# Mutating a minibinder against a Streptomyces FUSC family protein

The target was a FUSC family protein from an unclassified Streptomyces, possibly a single domain of it.

Target sequence: MSARGLALGLGTSTIPELRAVMAQLAHASAWLLLGLPEHGGGRAMVALVAYVRDLLGPERRPAGATPAWERFAHIRLLATGLRRLAERCEEREAGRHP

Starting binder sequence: SLESFFQEEFEKKSAKLSEEQKKELLEQVLSIYEALESFRKEFEEEVEDEELKEEREEAKKSIISDIITVYSYVIKRRRRQ

A model of the two together, with the target as the first chain:
Amino acid sequence: MSARGLALGLGTSTIPELRAVMAQLAHASAWLLLGLPEHGGGRAMVALVAYVRDLLGPERRPAGATPAWERFAHIRLLATGLRRLAERCEEREAGRHP
Amino acid sequence: SLESFFQEEFEKKSAKLSEEQKKELLEQVLSIYEALESFRKEFEEEVEDEELKEEREEAKKSIISDIITVYSYVIKRRRRQ
Repeated sequence: MSARGLALGLGTSTIPELRAVMAQLAHASAWLLLGLPEHGGGRAMVALVAYVRDLLGPERRPAGATPAWERFAHIRLLATGLRRLAERCEEREAGRHP
Repeated sequence: SLESFFQEEFEKKSAKLSEEQKKELLEQVLSIYEALESFRKEFEEEVEDEELKEEREEAKKSIISDIITVYSYVIKRRRRQ
């Protein structure tokens, strides 16, 4: 068995790779939520935070048996939610005044 | 291609970052990009539906664009003076 046998995990590792992506996004979401300078942003910010937390919650988070397609779809939703959250955080920083 | 899209998005969204910040951004997002490439090779080669392939490609581009935006903000915020 050659070096190509050692690459065995590349084609069969999609689920673990998707888990790793999900973990990275969960870590980023935690950082974004902790980094909020003030609680009590506008209604849209509150709703978006709740949506992101729901996506990471036990009811929405992929389980061990969840197929790769559903994991991929979940990652897409979380990435979009986090992007929107980051954009709103930047808007608050640009427009925030004493 | 996904590679060229990634390069374009990365260059666009990292343009105002320092070299140290660009390195950090690349470290955060490269593994995600590589996972999406691995997903394409393993699952999309079995899919014959061209509409489904196109939808999946657009979804991957969306994820890449979103994660570069997210991590660019995270990195900038951690480095604020």

None of these binders was made or assayed, so every structure and binding effect below is a prediction.

## Step 1: Val70 to Ile and Tyr71 to Met

These mutations in the binder's third helix made a much poorer predicted binder than the starting design, which remained the current lead. Ile70 kept the valine's contacts with target Leu82 and Arg83 and added Ala79. Tyr71 had hydrogen-bonded to the backbone of target Gln24 and rested against Ala28, whereas Met71, lacking a hydroxyl, only grazed Ala28. The lost bond may have mattered, though neither mutation was tried alone.

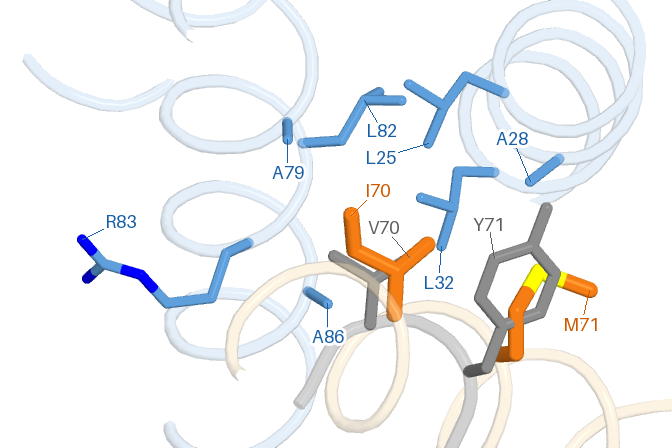
Val70 to Ile and Tyr71 to Met near target Ala28, Leu82 and Arg83, with old side chains gray, new ones orange and target residues blue. Dashes in these pictures mark polar contacts in a single prediction; the text counts only contacts that most of the models share.

## Step 2: Arg77 to Gln and Arg78 to His

Predicted binding was essentially unchanged, and the pair was not kept. Gln77 still lay against target Trp31 and replaced the salt bridge to Glu93 with a hydrogen bond. His78, in the loop after helix 3, lost the arginine's contact with Trp31, while binder Gln28 and Tyr71 gained contacts with target Gln24. Neither positive charge appeared essential.

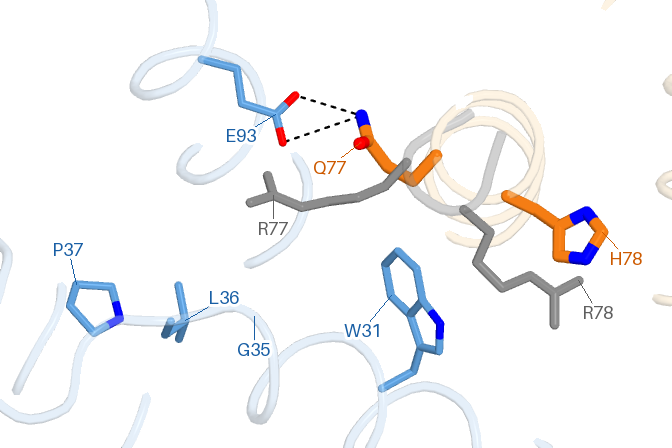
Arg77 to Gln and Arg78 to His near target Trp31 and Glu93.

## Step 3: Ile63 to Thr and Val74 to Met

This helix 3 variant outperformed the starting design in silico and became the current lead. Ile63 had touched target Phe72, Ile75 and Arg76, but the smaller Thr63 touched only Phe72. Met74 retained the valine's contacts with target Trp31 and Leu32 and also reached Ala28.

Elsewhere, binder Ile67 met target Ala79 and binder Tyr71 settled against Gln24, while binder Asp66 lost its bond to the Thr80 backbone and binder Arg78 left Trp31. A longer, flexible side chain may have filled the hydrophobic patch better, but the credit belonged to the pair.

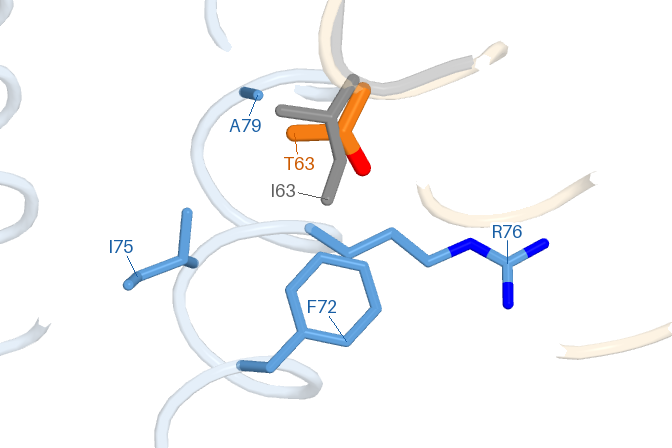
Ile63 to Thr near target Phe72, Ile75 and Arg76.

## Step 4: Thr63 to Ile and Val70 to Asn

These mutations were computed to be strongly unfavorable and were dropped. No reliable binding arrangement emerged. Ile63 had been tolerated in the starting design, so suspicion fell on Asn70, which put a polar amide where valine had nestled against target Leu82 and Arg83.

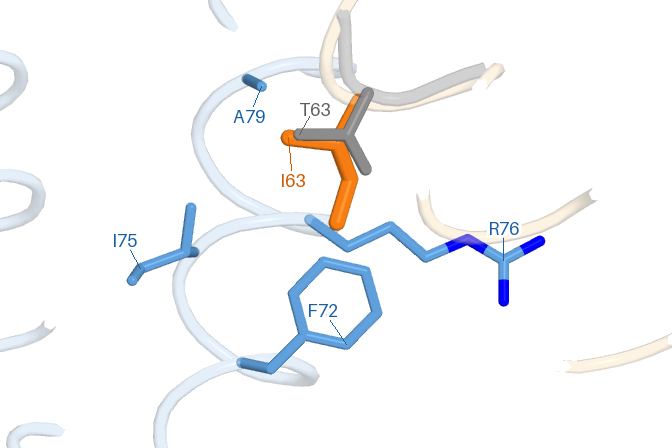
Thr63 to Ile near target Phe72 and Arg76, overlaid on the earlier design's pose.

## Step 5: Ile32 to Val and Thr63 to Ser

The variant underperformed the current lead badly in silico and was discarded, with no dependable model of the complex. Ile32, in helix 2, had covered target Val21 and Gln24, and Thr63 had touched target Phe72. Each mutation removed a methyl group, possibly loosening the fit of both helices at once.

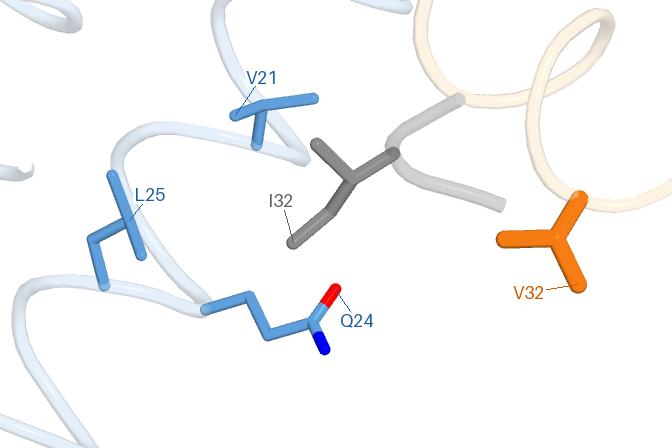
Ile32 to Val near target Val21 and Gln24, overlaid on the earlier design's pose.

## Step 6: Glu55 to Lys and Ile75 to Val

The pair was computed to be neutral and was not adopted. Neither of these helix 3 positions touched the target consistently before or after, which probably explained why even a charge reversal was tolerated. Binder Arg56 gained contact with target Trp69, while binder Arg80 lost a salt bridge to target Glu93.

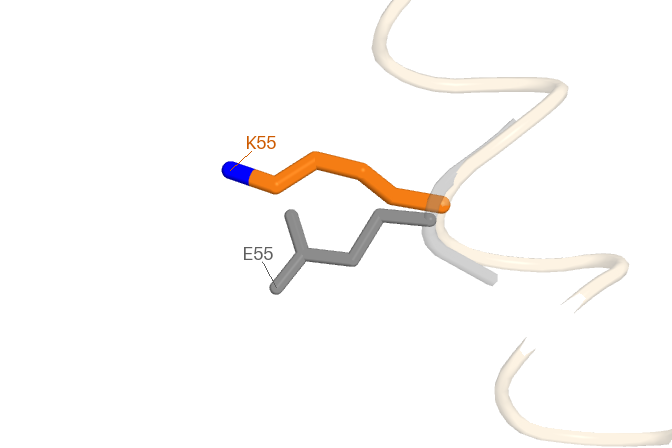
Glu55 to Lys, with no target residue close enough to be drawn.

## Step 7: Thr63 to Arg and Arg77 to Tyr

These mutations were predicted to diminish binding sharply and were rejected. The binder could not be placed with confidence. Arg63 might have crowded target Phe72 or been repelled by target Arg76, and a rigid Tyr77 might have fitted poorly against target Trp31.

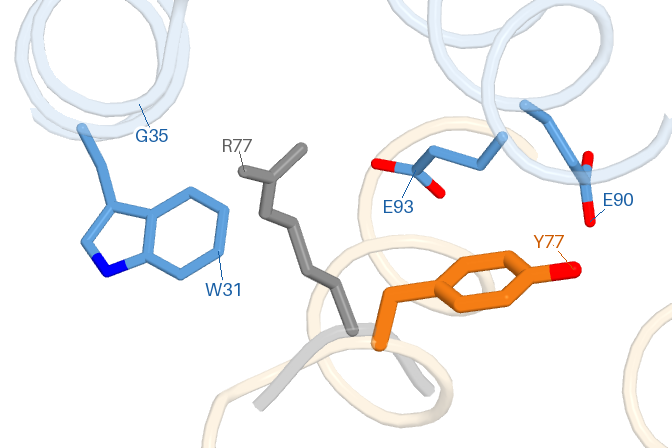
Arg77 to Tyr near target Trp31 and Glu93, overlaid on the earlier design's pose.

## Step 8: Phe39 to Ile and Tyr73 to Ser

This was a far poorer predicted binder, with no trustworthy pose, and the current lead stood. Phe39, in helix 2, had spanned target Thr14, Leu18, Ala68, Trp69 and Phe72. Tyr73, in helix 3, had lain across target Leu32, Ala86, Cys89, Glu90 and Glu93, hydrogen-bonding to the last. Removing both rings probably stripped away too much packing.

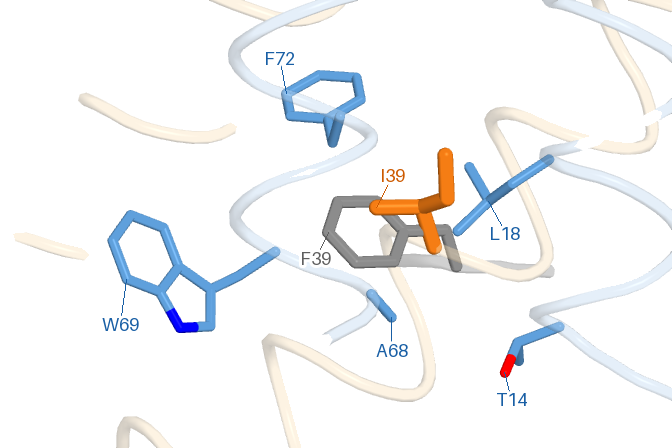
Phe39 to Ile near target Leu18, Trp69 and Phe72.

## Step 9: Glu42 to Asp and Ala59 to Leu

The variant performed on a par with the current lead in silico and was set aside. In helix 2, the shorter Asp42 still hydrogen-bonded to target Thr14. In helix 3, Leu59 met target Phe72 and Arg76 just as alanine had, so its extra bulk fitted but found no new partner.

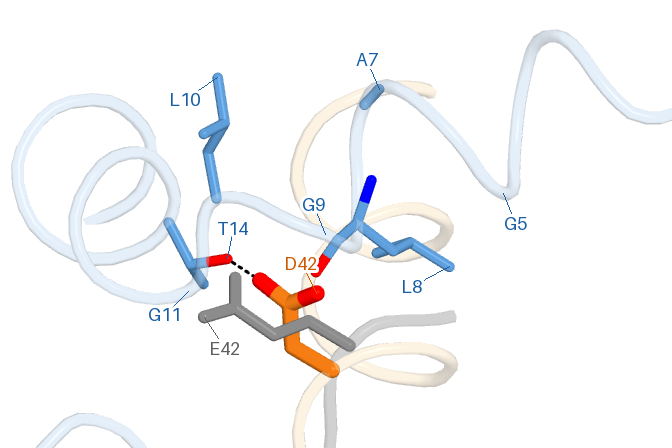
Glu42 to Asp near target Gly11 and Thr14.

## Step 10: Glu46 to Met and Val70 to Ile

The combination was computed to be highly unfavorable and was not retained. Loop position 46 had no lasting target contact with either side chain, and Ile70 still touched target Leu82 and Arg83, but the binder sat differently. The contacts did not explain the drop. Since Ile70 had also featured in step 1, this site may have had little room beyond valine.

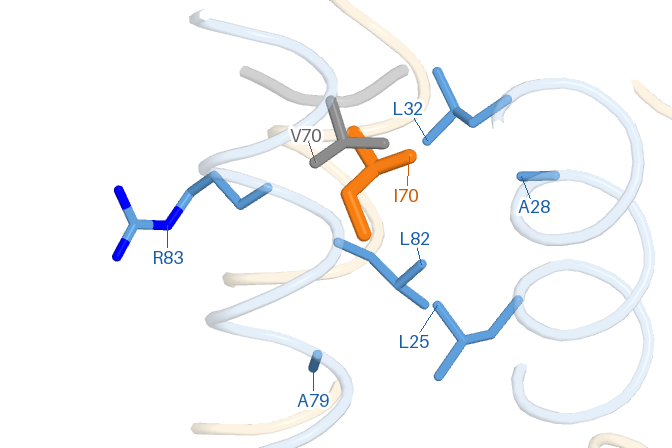
Val70 to Ile near target Leu82 and Arg83.

## Step 11: Phe43 to Arg and Thr63 to Asp

Predicted binding fell steeply, no convincing complex formed, and the variant was abandoned. Asp63 brought a charge next to target Phe72, where shedding water could be costly. Phe43, in helix 2, had made no stable target contact, but replacing it with arginine might have disturbed the binder's own packing.

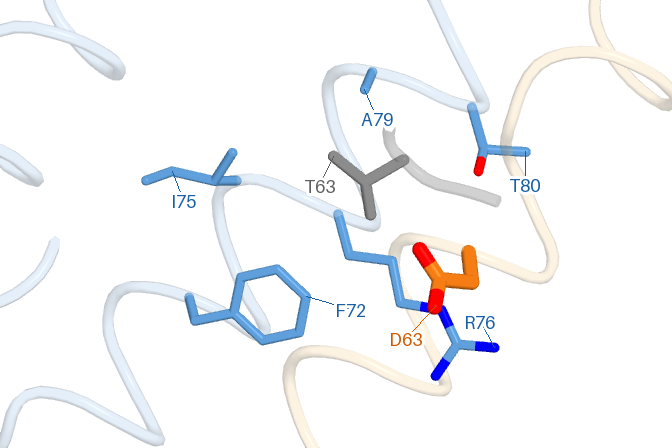
Thr63 to Asp near target Phe72 and Arg76, overlaid on the earlier design's pose.

## Step 12: Ala35 to Ile and Phe39 to Leu

This helix 2 pair left predicted binding about level and was not carried forward. Ile35 kept alanine's contact with target Glu17 and added Val21. Leu39 held target Thr14, Leu18 and Phe72 but lost Ala68 and Trp69, and binder Tyr71 slipped off target Ala28. Gains and losses may have canceled.

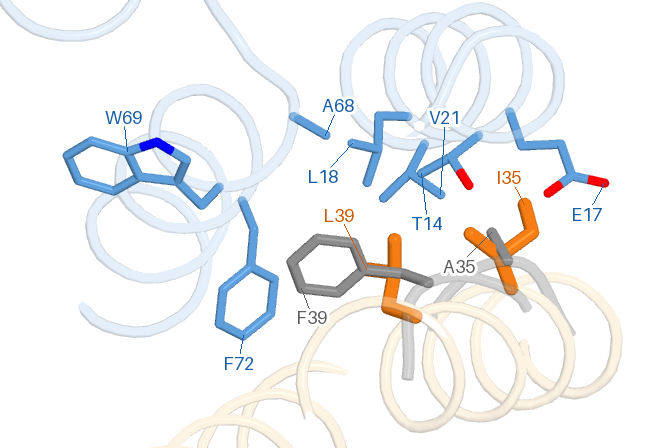
Ala35 to Ile and Phe39 to Leu near target Glu17, Val21 and Phe72.

## Step 13: Glu46 to Leu and Arg77 to Lys

The variant underperformed by a wide margin in silico and was dropped, its placement on the target uncertain. Arg77 had leaned on target Trp31 and Glu46 had no regular partner, so the contacts offered little explanation. Lysine preserved the charge, and glutamine had been tolerated there earlier. As in step 10, a hydrophobic residue at 46 may have unsettled the loop.

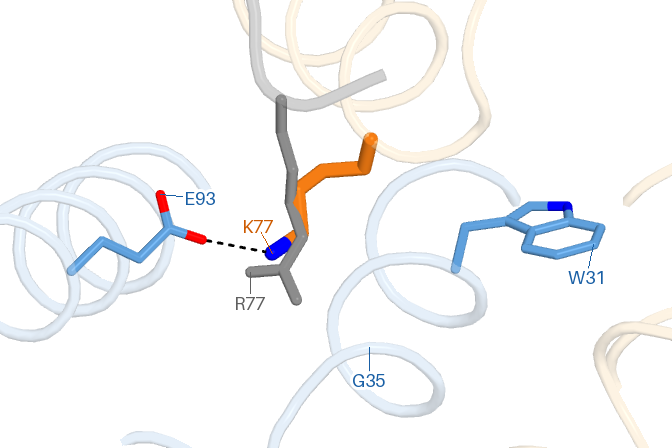
Arg77 to Lys near target Trp31 and Glu93.

## Step 14: Phe39 to Met and Thr69 to Glu

The result was neither a better nor a poorer predicted binder, so the current lead stayed. Like leucine, Met39 kept target Thr14, Leu18 and Phe72 while losing Ala68 and Trp69. Glu69, in helix 3, still touched target Arg83 but sat near the like-charged Glu87. New contacts from binder Arg56 to target Trp69 and binder Ile67 to target Leu25 may have compensated.

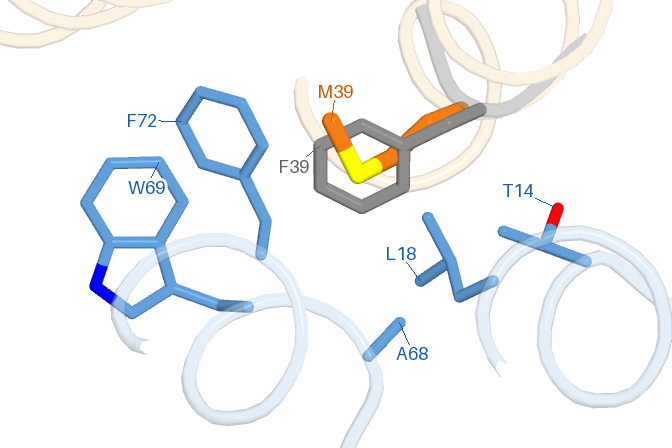
Phe39 to Met near target Thr14, Leu18 and Phe72.

## Step 15: Ser38 to Asn and Ile67 to Val

These mutations were predicted to boost binding, and the variant became the current lead. Asn38, in helix 2, hydrogen-bonded to target Glu17 as serine had. In helix 3, Ile67 had pressed on target Ala79, whereas Val67 only brushed Leu25 and Ala79. Binder Thr63 also lost contact with target Phe72. The contacts did not account for the gain, though a longer hydrogen-bond donor or reduced bulk might have eased the fit.

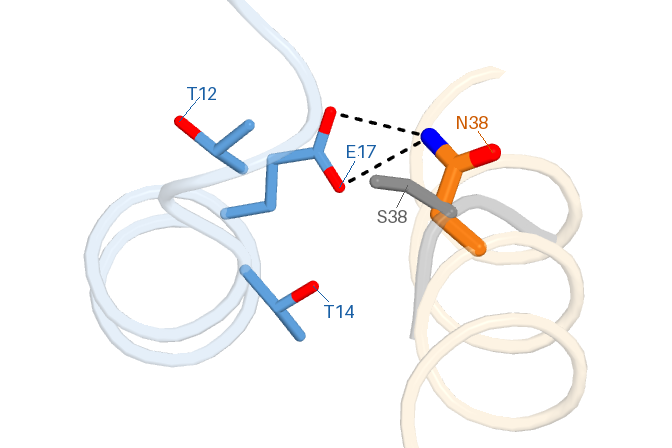
Ser38 to Asn near target Thr14 and Glu17.

## Step 16: Gln28 to Glu and Phe39 to Tyr

The pair made little computed difference and was not kept. Glu28, in helix 2, preserved the hydrogen bonds to target Gln24, including the backbone one. Tyr39 retained the ring's contacts with target Thr14, Ala68, Trp69 and Phe72 and added Leu18, so the site seemed to have room for a hydroxyl. Binder Tyr71 lost a hydrogen bond to Gln24.

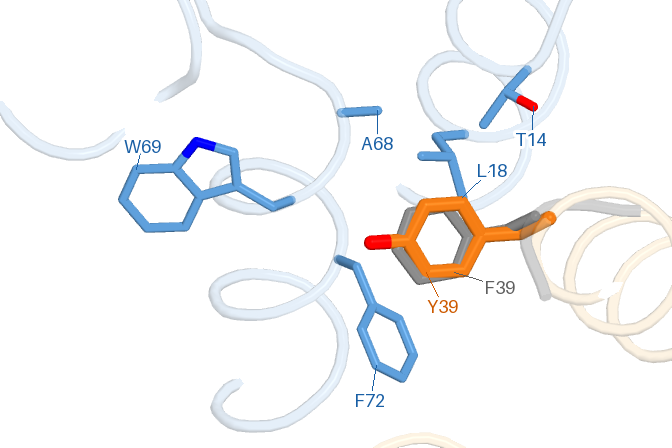
Phe39 to Tyr near target Leu18, Trp69 and Phe72.

## Step 17: Phe43 to Tyr and Met74 to Ile

This variant roughly matched the current lead in silico and did not replace it. Phe43 by now rested on target Thr14 and Ala68, and Tyr43 did likewise. Ile74 covered target Ala28, Trp31 and Leu32 as methionine had, suggesting that either hydrophobic shape suited this patch.

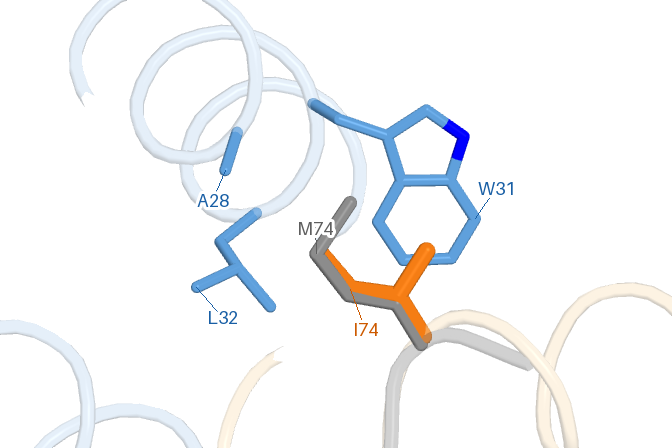
Met74 to Ile near target Ala28, Trp31 and Leu32.

## The final design

The best design came from step 15 and carried Ser38 to Asn, Ile63 to Thr, Ile67 to Val and Val74 to Met. It was a better predicted binder than the starting design, with a confidently modelled interface.

Final binder sequence: SLESFFQEEFEKKSAKLSEEQKKELLEQVLSIYEALENFRKEFEEEVEDEELKEEREEAKKSTISDVITVYSYMIKRRRRQ

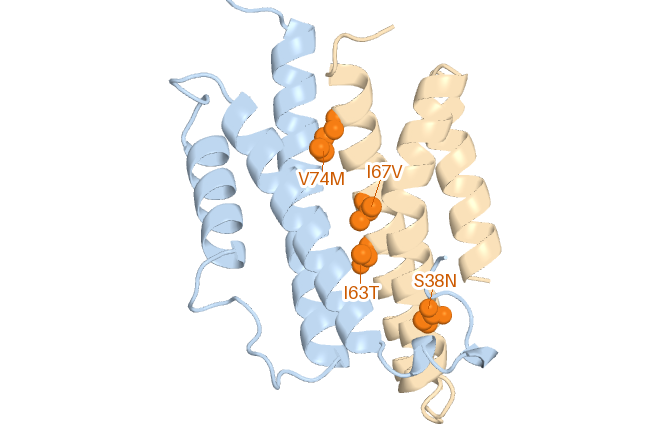
The final complex, with the target pale blue, the binder pale orange and side chains that differ from the start as orange spheres.

## What this target wants from a binder

The predictions favored hydrophobic packing from binder helices 2 and 3. In helix 2, Ile32 covered target Val21, while position 39 accepted Phe, Tyr, Leu or Met against target Phe72, and position 43 accepted Phe or Tyr. In helix 3, the favored residues were Val70 against target Leu82, Tyr71 at Gln24, Tyr73 stretching from Leu32 to Glu93, and Met or Ile at 74 against Trp31. The small Thr63 and Val67 each arrived in an improved pair.

Polar contacts complemented this packing. Binder positions 28, 38 and 42 hydrogen-bonded to target Gln24, Glu17 and Thr14, each tolerating a similar polar side chain. Binder Asp66, Lys76 and Arg77 formed salt bridges with target Arg83, Glu90 and Glu93.

The predictions argued against Ile or Asn at 70, a charge at 63, hydrophobic residues at 46, losing the tyrosine at 71 or 73, and shrinking 32 and 63 together. Because every step changed two residues, these cautions remained inferences from pairs.